A methionine on a helix of the target, an antibiotic biosynthesis monooxygenase from Litoreibacter, offered the starting nanobody both a greasy side chain and a backbone to hydrogen-bond with. Around it lay small helical residues, a short strand and scattered charges.

Target sequence: MTTHTSDGQVAEIVTFRLKDGVSDTDYLALTHPSHAFVSYARGFVTRRLSKGADGTWTDYTIWQSLDDAKAAQADFMAQDFAPAMVGAIDGDTMRMEHQQVLWAPG

Starting nanobody: QVQLVESGGGLVQPGGSLRLSCAASRSLSDVFFVGWYRQAPGKERESVASHLIGADEVYADSVKGRFTISRDNAKNTVYLQMNSLKPEDTAVYYCTTIYKDSTENSWGQGTQVTVSS

Predicted starting complex, target first:
Amino acid sequence: MTTHTSDGQVAEIVTFRLKDGVSDTDYLALTHPSHAFVSYARGFVTRRLSKGADGTWTDYTIWQSLDDAKAAQADFMAQDFAPAMVGAIDGDTMRMEHQQVLWAPG
Amino acid sequence: QVQLVESGGGLVQPGGSLRLSCAASRSLSDVFFVGWYRQAPGKERESVASHLIGADEVYADSVKGRFTISRDNAKNTVYLQMNSLKPEDTAVYYCTTIYKDSTENSWGQGTQVTVSS
Repeated sequence: MTTHTSDGQVAEIVTFRLKDGVSDTDYLALTHPSHAFVSYARGFVTRRLSKGADGTWTDYTIWQSLDDAKAAQADFMAQDFAPAMVGAIDGDTMRMEHQQVLWAPG
Repeated sequence: QVQLVESGGGLVQPGGSLRLSCAASRSLSDVFFVGWYRQAPGKERESVASHLIGADEVYADSVKGRFTISRDNAKNTVYLQMNSLKPEDTAVYYCTTIYKDSTENSWGQGTQVTVSS
């Protein structure tokens, strides 16, 4: 039985730029193993990966709770695929924040 | 190659404290991620405490308020301060790092923590 509600949902917003020499295609390939892992994590709602015109990427995930988001992050970082994925990121540019979801269409 | 060596484990009574150390062979200023994980016999390895660059520290619900991750960059050492220990905390504790130029986790060999009366 879960106690999560839509009022407790959290947006996890990760923004970053890639290291020099990492192509968009190469990075997308590095993310493939994360698709199933994240989608089956407890509390997962939805995920979008996008790139802005200035070259900044956003990995946007909605979780049922902040605790679910944090647990998934810790489990993610222990996965075999995680080092290659995060290692392609320019670490000086990486920012993660969590925001309360106030409104979302059904 | 990064070597990680855990130490500070041992036998302790419930309610006691231990501080685990993880000595890294390479500067912690180059780290993307540090984490402490534990594995009890017959159980899956689980996250205990971790820190990803650009994010807040993360703790498992079972250890919040009792455990604290920290580091000393001058000594290239990551710590796990464990207070108010419970029998359920009995496990082998592993530290792990991901360095900014690495494509894989580095893991230590583990240190045993046993909480028993």

All structures and changes in binding described here came from computation, not from measurement. Residues are numbered sequentially along each chain, not by an antibody scheme, making that methionine Met77. The starting nanobody served as the first lead.

## Mutant 1: CDR2 and Lys100

The binder received Leu52→Ile + Ala55→His + Glu57→Tyr + Lys100→Ser. Leu52 had rested against target Gln73, Met77 and Met94, Ala55 against target Met96, and Glu57 had grazed target Lys70. Lys100 had formed a salt bridge with target Asp92.

Relative to the current lead, these substitutions made a far poorer predicted binder. His55 spread across target Met94, Arg95 and Met96, but the salt bridge disappeared, as did the backbone hydrogen bond between binder Gly54 and target Met96. Either loss may have contributed.

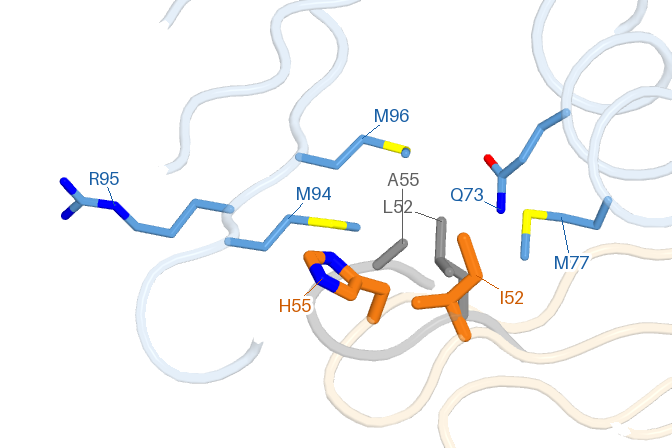
Leu52→Ile and Ala55→His near target Gln73, Met77, Met94, Arg95 and Met96, with old side chains gray, new ones orange and target residues blue. Here and below, any dashes link polar atoms that lie close in one sampled model; the text follows the consensus of the predictions, so the two can differ.

## Mutant 2: Phe33 and CDR3

Next came Phe33→Leu + Ile98→Gly + Lys100→Arg + Asn105→Thr. Binder Phe33 had leaned on target Met77, whose backbone was hydrogen-bonded to binder Asn105. Ile98 had covered target Pro83, and Lys100 had paired with target Asp92.

Per the model, this set probably lowered affinity greatly. No reliable binding orientation emerged. Trimming hydrophobic side chains was a plausible cause, though none could be singled out.

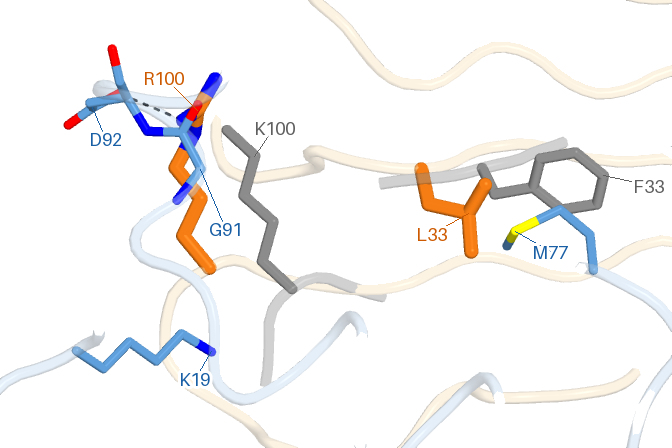
Lys100→Arg and Phe33→Leu with target Lys19, Met77, Gly91 and Asp92.

## Mutant 3: all three loops

This mutant carried Phe32→Asp + Leu52→Ile + Ser102→Thr + Thr103→Met. Phe32 had lain on target Val86, Ile89 and Gly91, and Leu52 on target Gln73, Met77 and Met94. Ser102 and Thr103 had skimmed the helix around target Pro83.

The predicted verdict was a large loss. Asp32 formed a salt bridge with target Lys19 and Met103 found new packing, but the binder shifted and its Gly54 lost the bond to target Met96. A charge on a nonpolar patch may have encouraged the move.

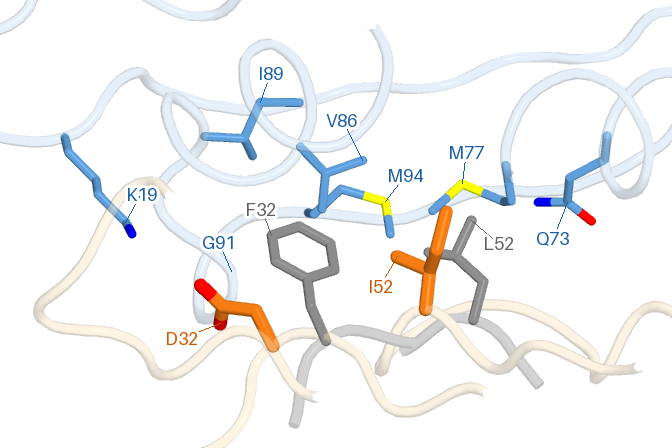
Phe32→Asp and Leu52→Ile among target residues including Lys19, Met77, Val86 and Met94.

## Mutant 4: position 103

Thr103→Ser removed a methyl group from a CDR3 residue that had only brushed target Pro83 and Ala84.

The mutant was a comparable hit to the current lead in the prediction, and was not kept. Ser103 made a backbone hydrogen bond with target Ala84, while binder Asn105 lost its bond to target Met77, perhaps an even trade.

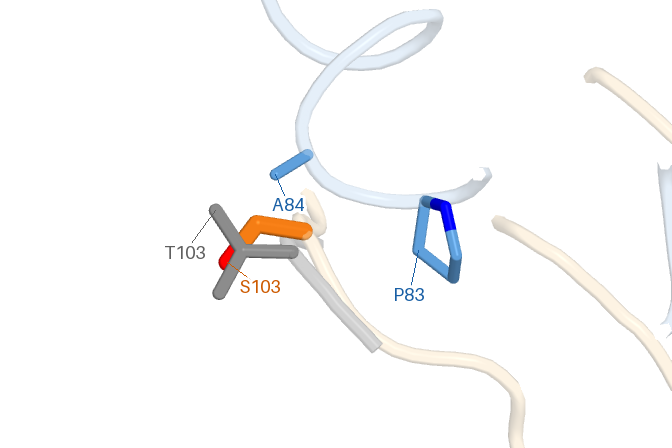
Thr103→Ser beside target Pro83 and Ala84.

## Mutant 5: position 100

Lys100→Leu replaced the CDR3 residue that had paired with target Asp92 and made a backbone hydrogen bond to target Lys19.

According to the prediction, this mutant bound worse than the current lead. The backbone bond survived, but leucine could not form the salt bridge, and binder Phe32 slipped off target Ile89. Lysine probably suited this polar edge better than a greasy side chain did.

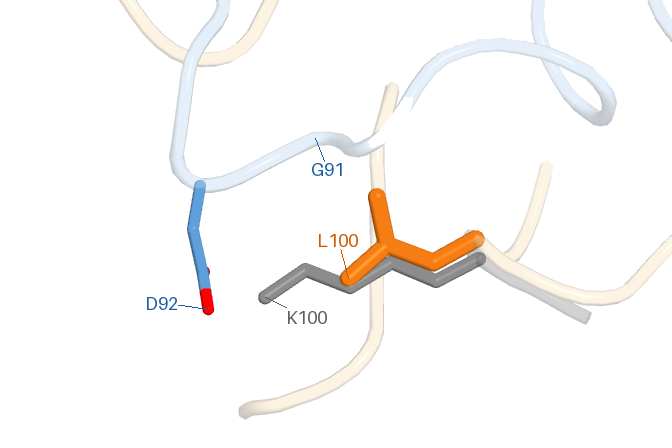
Lys100→Leu beside target Gly91 and Asp92.

## Mutant 6: position 32

Phe32→Met exchanged the CDR1 ring lying on target Val86, Ile89 and Gly91 for a flexible nonpolar chain.

The substitution boosted predicted affinity, and this mutant became the current lead. Met32 still touched target Val86 and Gly91, though no longer Ile89. No added contact explained the gain; methionine may simply have settled more comfortably than a rigid ring.

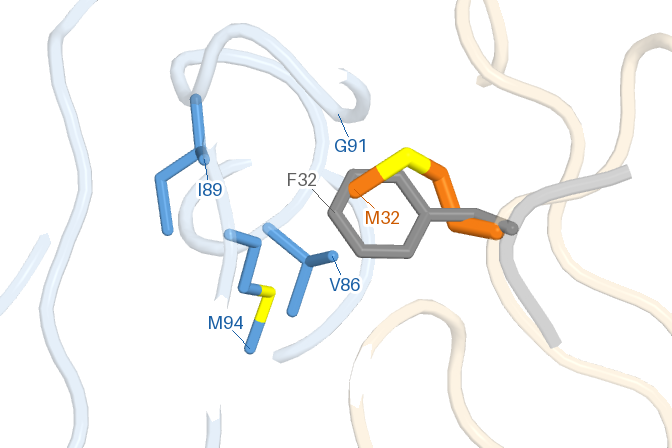
Phe32→Met with target Val86, Ile89, Gly91 and Met94.

## Mutant 7: position 54

Gly54→Glu added a charged side chain where the CDR2 backbone had hydrogen-bonded to that of target Met96.

Compared with the current lead, the result was a far poorer binder in the model. Glu54 touched target Met94, but the backbone bond was gone. Glycine, which needs little room and adopts unusual backbone angles, probably let the loop lie against the strand.

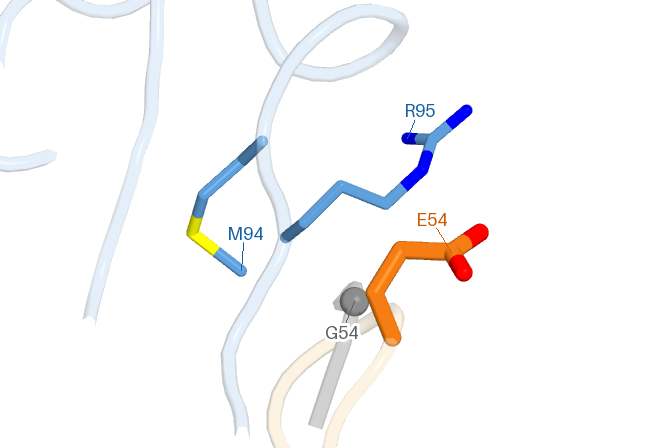
Gly54→Glu near target Met94 and Arg95.

## Mutant 8: position 58

Val58→Ile lengthened a CDR2 side chain that had rested on target Lys70.

The model indicated that this probably raised affinity, and Ile58 joined Met32 in the current lead. Isoleucine reached target Gln73 as well as Lys70. The extra packing apparently outweighed two costs: binder Lys100 lost its salt bridge, and binder Lys64 came near the similarly charged target Lys70.

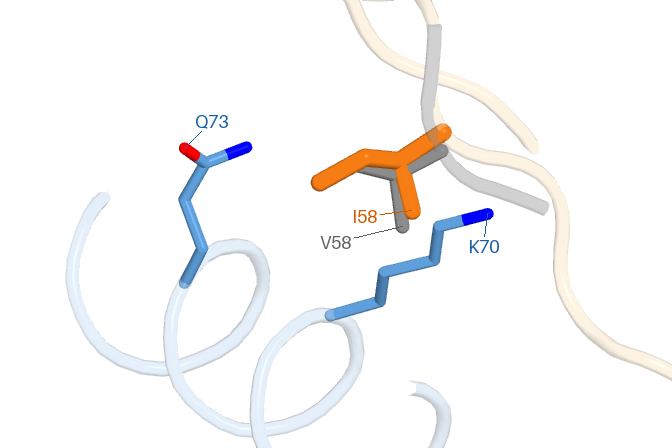
Val58→Ile beside target Lys70 and Gln73.

## Mutant 9: position 103 revisited

Thr103→Ser was tried on the updated lead, where threonine had lightly touched target Asp80 and Pro83.

The computed verdict was neutral, so the lead stood. Ser103 made only glancing contact. Binder Lys100 regained its salt bridge without evident benefit, a caution against judging a mutant by one contact.

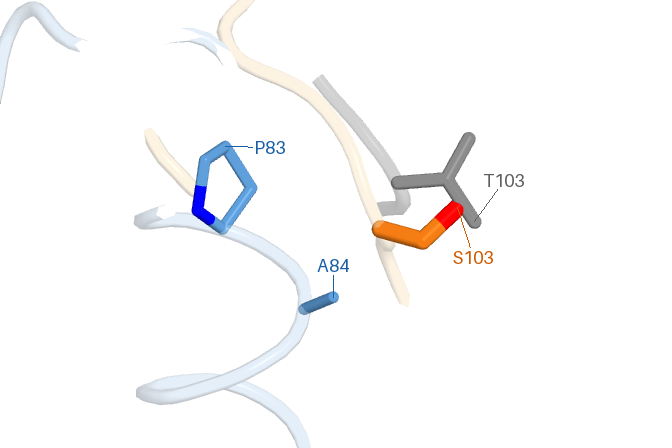
Thr103→Ser with target Pro83 and Ala84.

## Mutant 10: around the target's methionines

The substitutions were Phe33→Leu + Leu52→Gly + Gly54→Asp + Asn105→Thr. Binder Phe33, Leu52 and Asn105 had all engaged target Met77, while Gly54 had held the target strand.

This was a far weaker predicted hit than the current lead, and it could not be placed with confidence. Stripping the packing around Met77 while replacing the glycine probably disturbed both parts of the site.

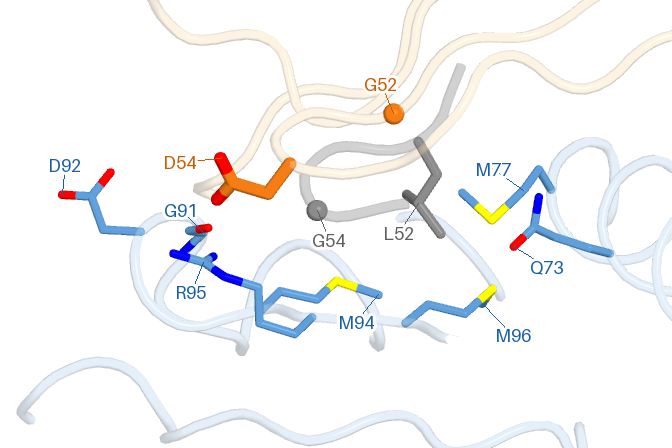
Leu52→Gly and Gly54→Asp, with the mutant overlaid on the earlier design's pose, near target Gln73, Met77, Met94 and Met96.

## Mutant 11: position 53

Ile53→Leu moved the branch point of a CDR2 side chain that had sat against target Gly91.

The mutant was predicted to bind worse than the current lead. Leu53 kept the same partner, and the salt bridge to target Asp92 returned, so the contacts did not explain the decline.

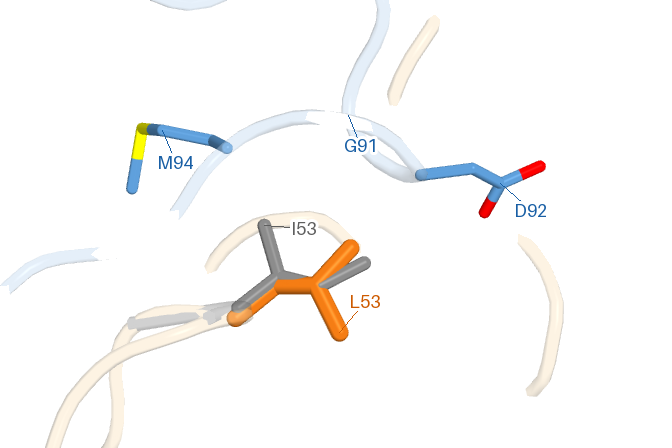
Ile53→Leu near target Gly91, Asp92 and Met94.

## Mutant 12: an aliphatic residue at 33

Phe33→Ile put a branched side chain in place of the CDR1 ring on target Met77.

The substitution severely compromised modelled affinity, leaving no trustworthy complex. Since isoleucine is also hydrophobic, the ring's size and flat face probably mattered; aromatic rings often pair well with methionine sulfur.

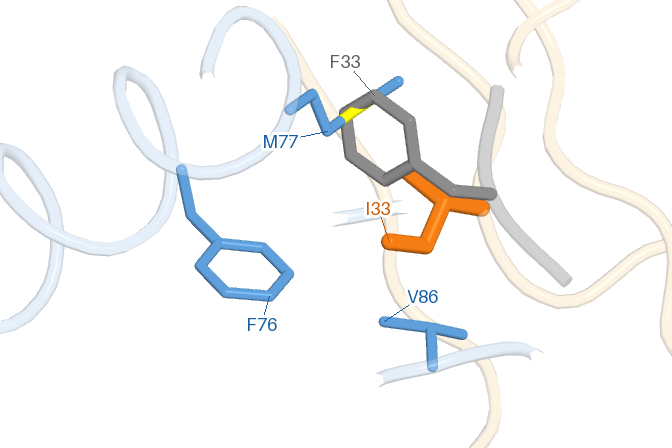
Phe33→Ile with target Phe76, Met77 and Val86.

## Mutant 13: a hydroxyl at 33

Phe33→Tyr added a hydroxyl to the same ring on target Met77.

Relative to the current lead, this made a poorer predicted binder. Tyr33 stayed on Met77, but binder Asn105 lost its bond to that residue's backbone. The ring seemed to preserve the binding mode, with the hydroxyl perhaps crowding its surroundings.

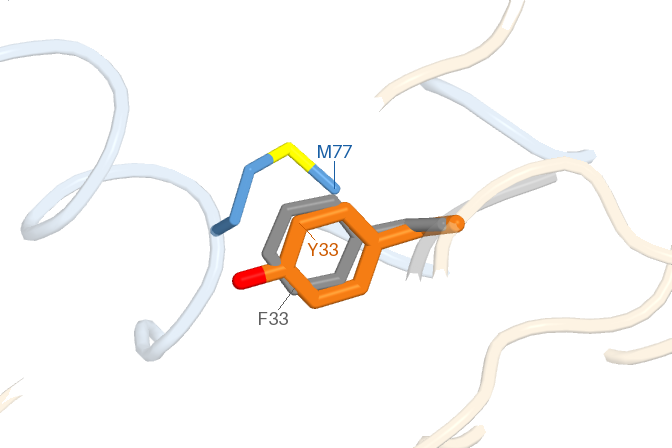
Phe33→Tyr beside target Met77.

## Mutant 14: Gly54 and CDR3

This mutant combined Gly54→Phe + Ser102→Glu + Thr103→Ala + Asn105→Trp. Gly54 and Asn105 had bonded to the target backbone at Met96 and Met77 respectively, while Ser102 and Thr103 had grazed target Pro83.

Per the model, affinity probably fell sharply. No dependable arrangement was found, so the cause remained uncertain, although bulky rings at the hydrogen-bonding positions were likely suspects.

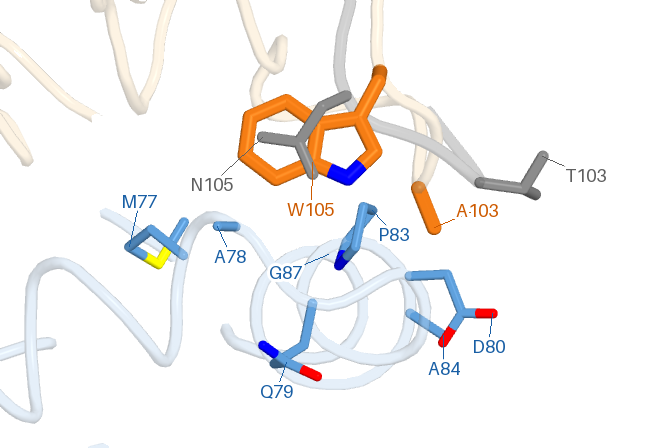
Asn105→Trp and Thr103→Ala near target residues including Met77, Ala78, Asp80 and Pro83.

## Mutant 15: CDR2 and CDR3

Here the binder took Ile53→Leu + Glu57→Leu + Thr103→Ser + Asn105→Ser. Ile53 had touched target Gly91, Glu57 had lacked a steady partner, Thr103 had skimmed target Asp80 and Pro83, and Asn105 had bonded to target Met77.

The predicted verdict was a gain, and all four substitutions entered the current lead. Ser103 made a backbone hydrogen bond with target Ala84, Met32 reached target Met94, and Lys100 recovered target Asp92. Leu53 stayed on target Gly91, Leu57 had no lasting contact, and Ser105 merely brushed target Pro83.

Alone, Leu53 had been unfavorable and Ser103 neutral. The benefit therefore probably came from position 57, position 105 or the combination.

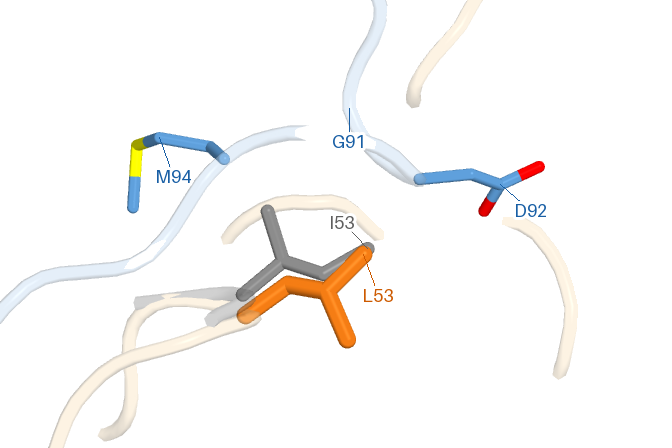
Ile53→Leu with target Gly91, Asp92 and Met94.

## Mutant 16: across the interface

The substitutions were Gly54→Val + Ile58→Phe + Ile98→Val + Ser105→Arg. Gly54 had bonded to target Met96 and Ile58 had lain on target Lys70 and Gln73. Ile98 had covered target Pro83, which Ser105 grazed.

According to the prediction, this mutant bound worse than the current lead. Phe58 spread over target Lys70, Ala71 and Ala74, Val98 met target Met77, and Arg105 bonded to the target backbone at Met77 and Gln79. However, the bond to the strand vanished, and binder Leu52 left target Met77 and Met94. Those losses plausibly outweighed the additions.

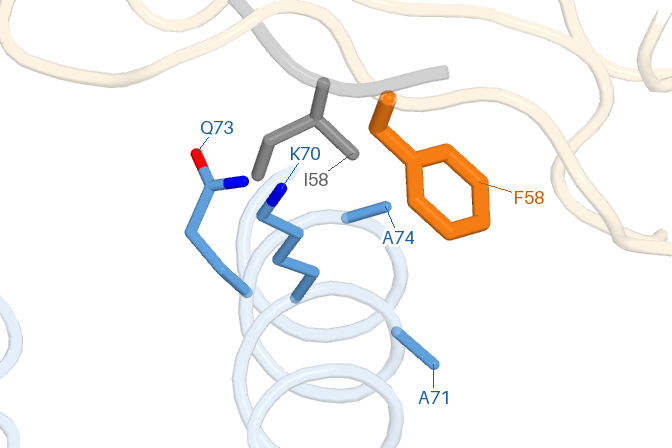
Ile58→Phe beside target Lys70, Ala71, Gln73 and Ala74.

## What the predictions favored

The best design overall was mutant 15: QVQLVESGGGLVQPGGSLRLSCAASRSLSDVMFVGWYRQAPGKERESVASHLLGADLIYADSVKGRFTISRDNAKNTVYLQMNSLKPEDTAVYYCTTIYKDSSESSWGQGTQVTVSS

It carried Phe32→Met + Ile53→Leu + Glu57→Leu + Val58→Ile + Thr103→Ser + Asn105→Ser and was predicted to bind far better than the starting nanobody, with a confidently modelled interface.

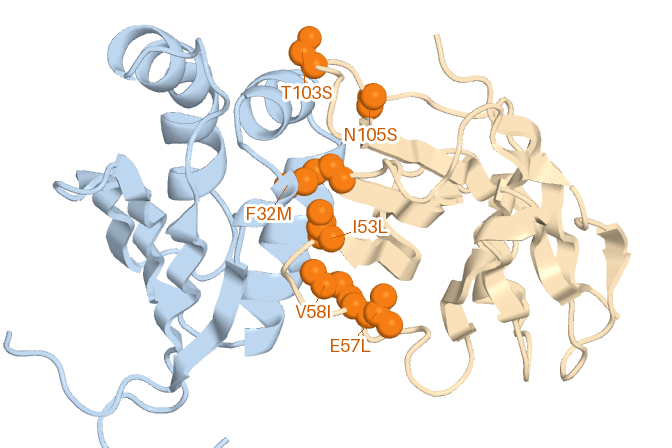
The whole final complex, with the target pale blue, the binder pale orange and side chains that differ from the start as orange spheres.

The predictions favored a binder built around target Met77 and the strand at target Met96. Binder position 33 did best with phenylalanine against Met77, and position 54 with glycine, pairing backbone to backbone with Met96. Binder Leu52 spanned target Met77 and Met94, and Ile98 covered target Pro83, although neither was varied alone.

Around this core, the model preferred modest nonpolar adjustments: methionine at binder position 32 and isoleucine at 58. Lysine beat leucine at 100, even though its salt bridge came and went. Leucines at 53 and 57 and serines at 103 and 105 were supported only as a group. In the framework, Tyr37 bonded to target Ala74 and Lys64 paired with target Asp67, but their importance went untested.

The predictions argued against removing or hydroxylating the ring at 33, giving position 54 a side chain, and gaining new contacts at the expense of the methionine packing or the backbone bond to the strand.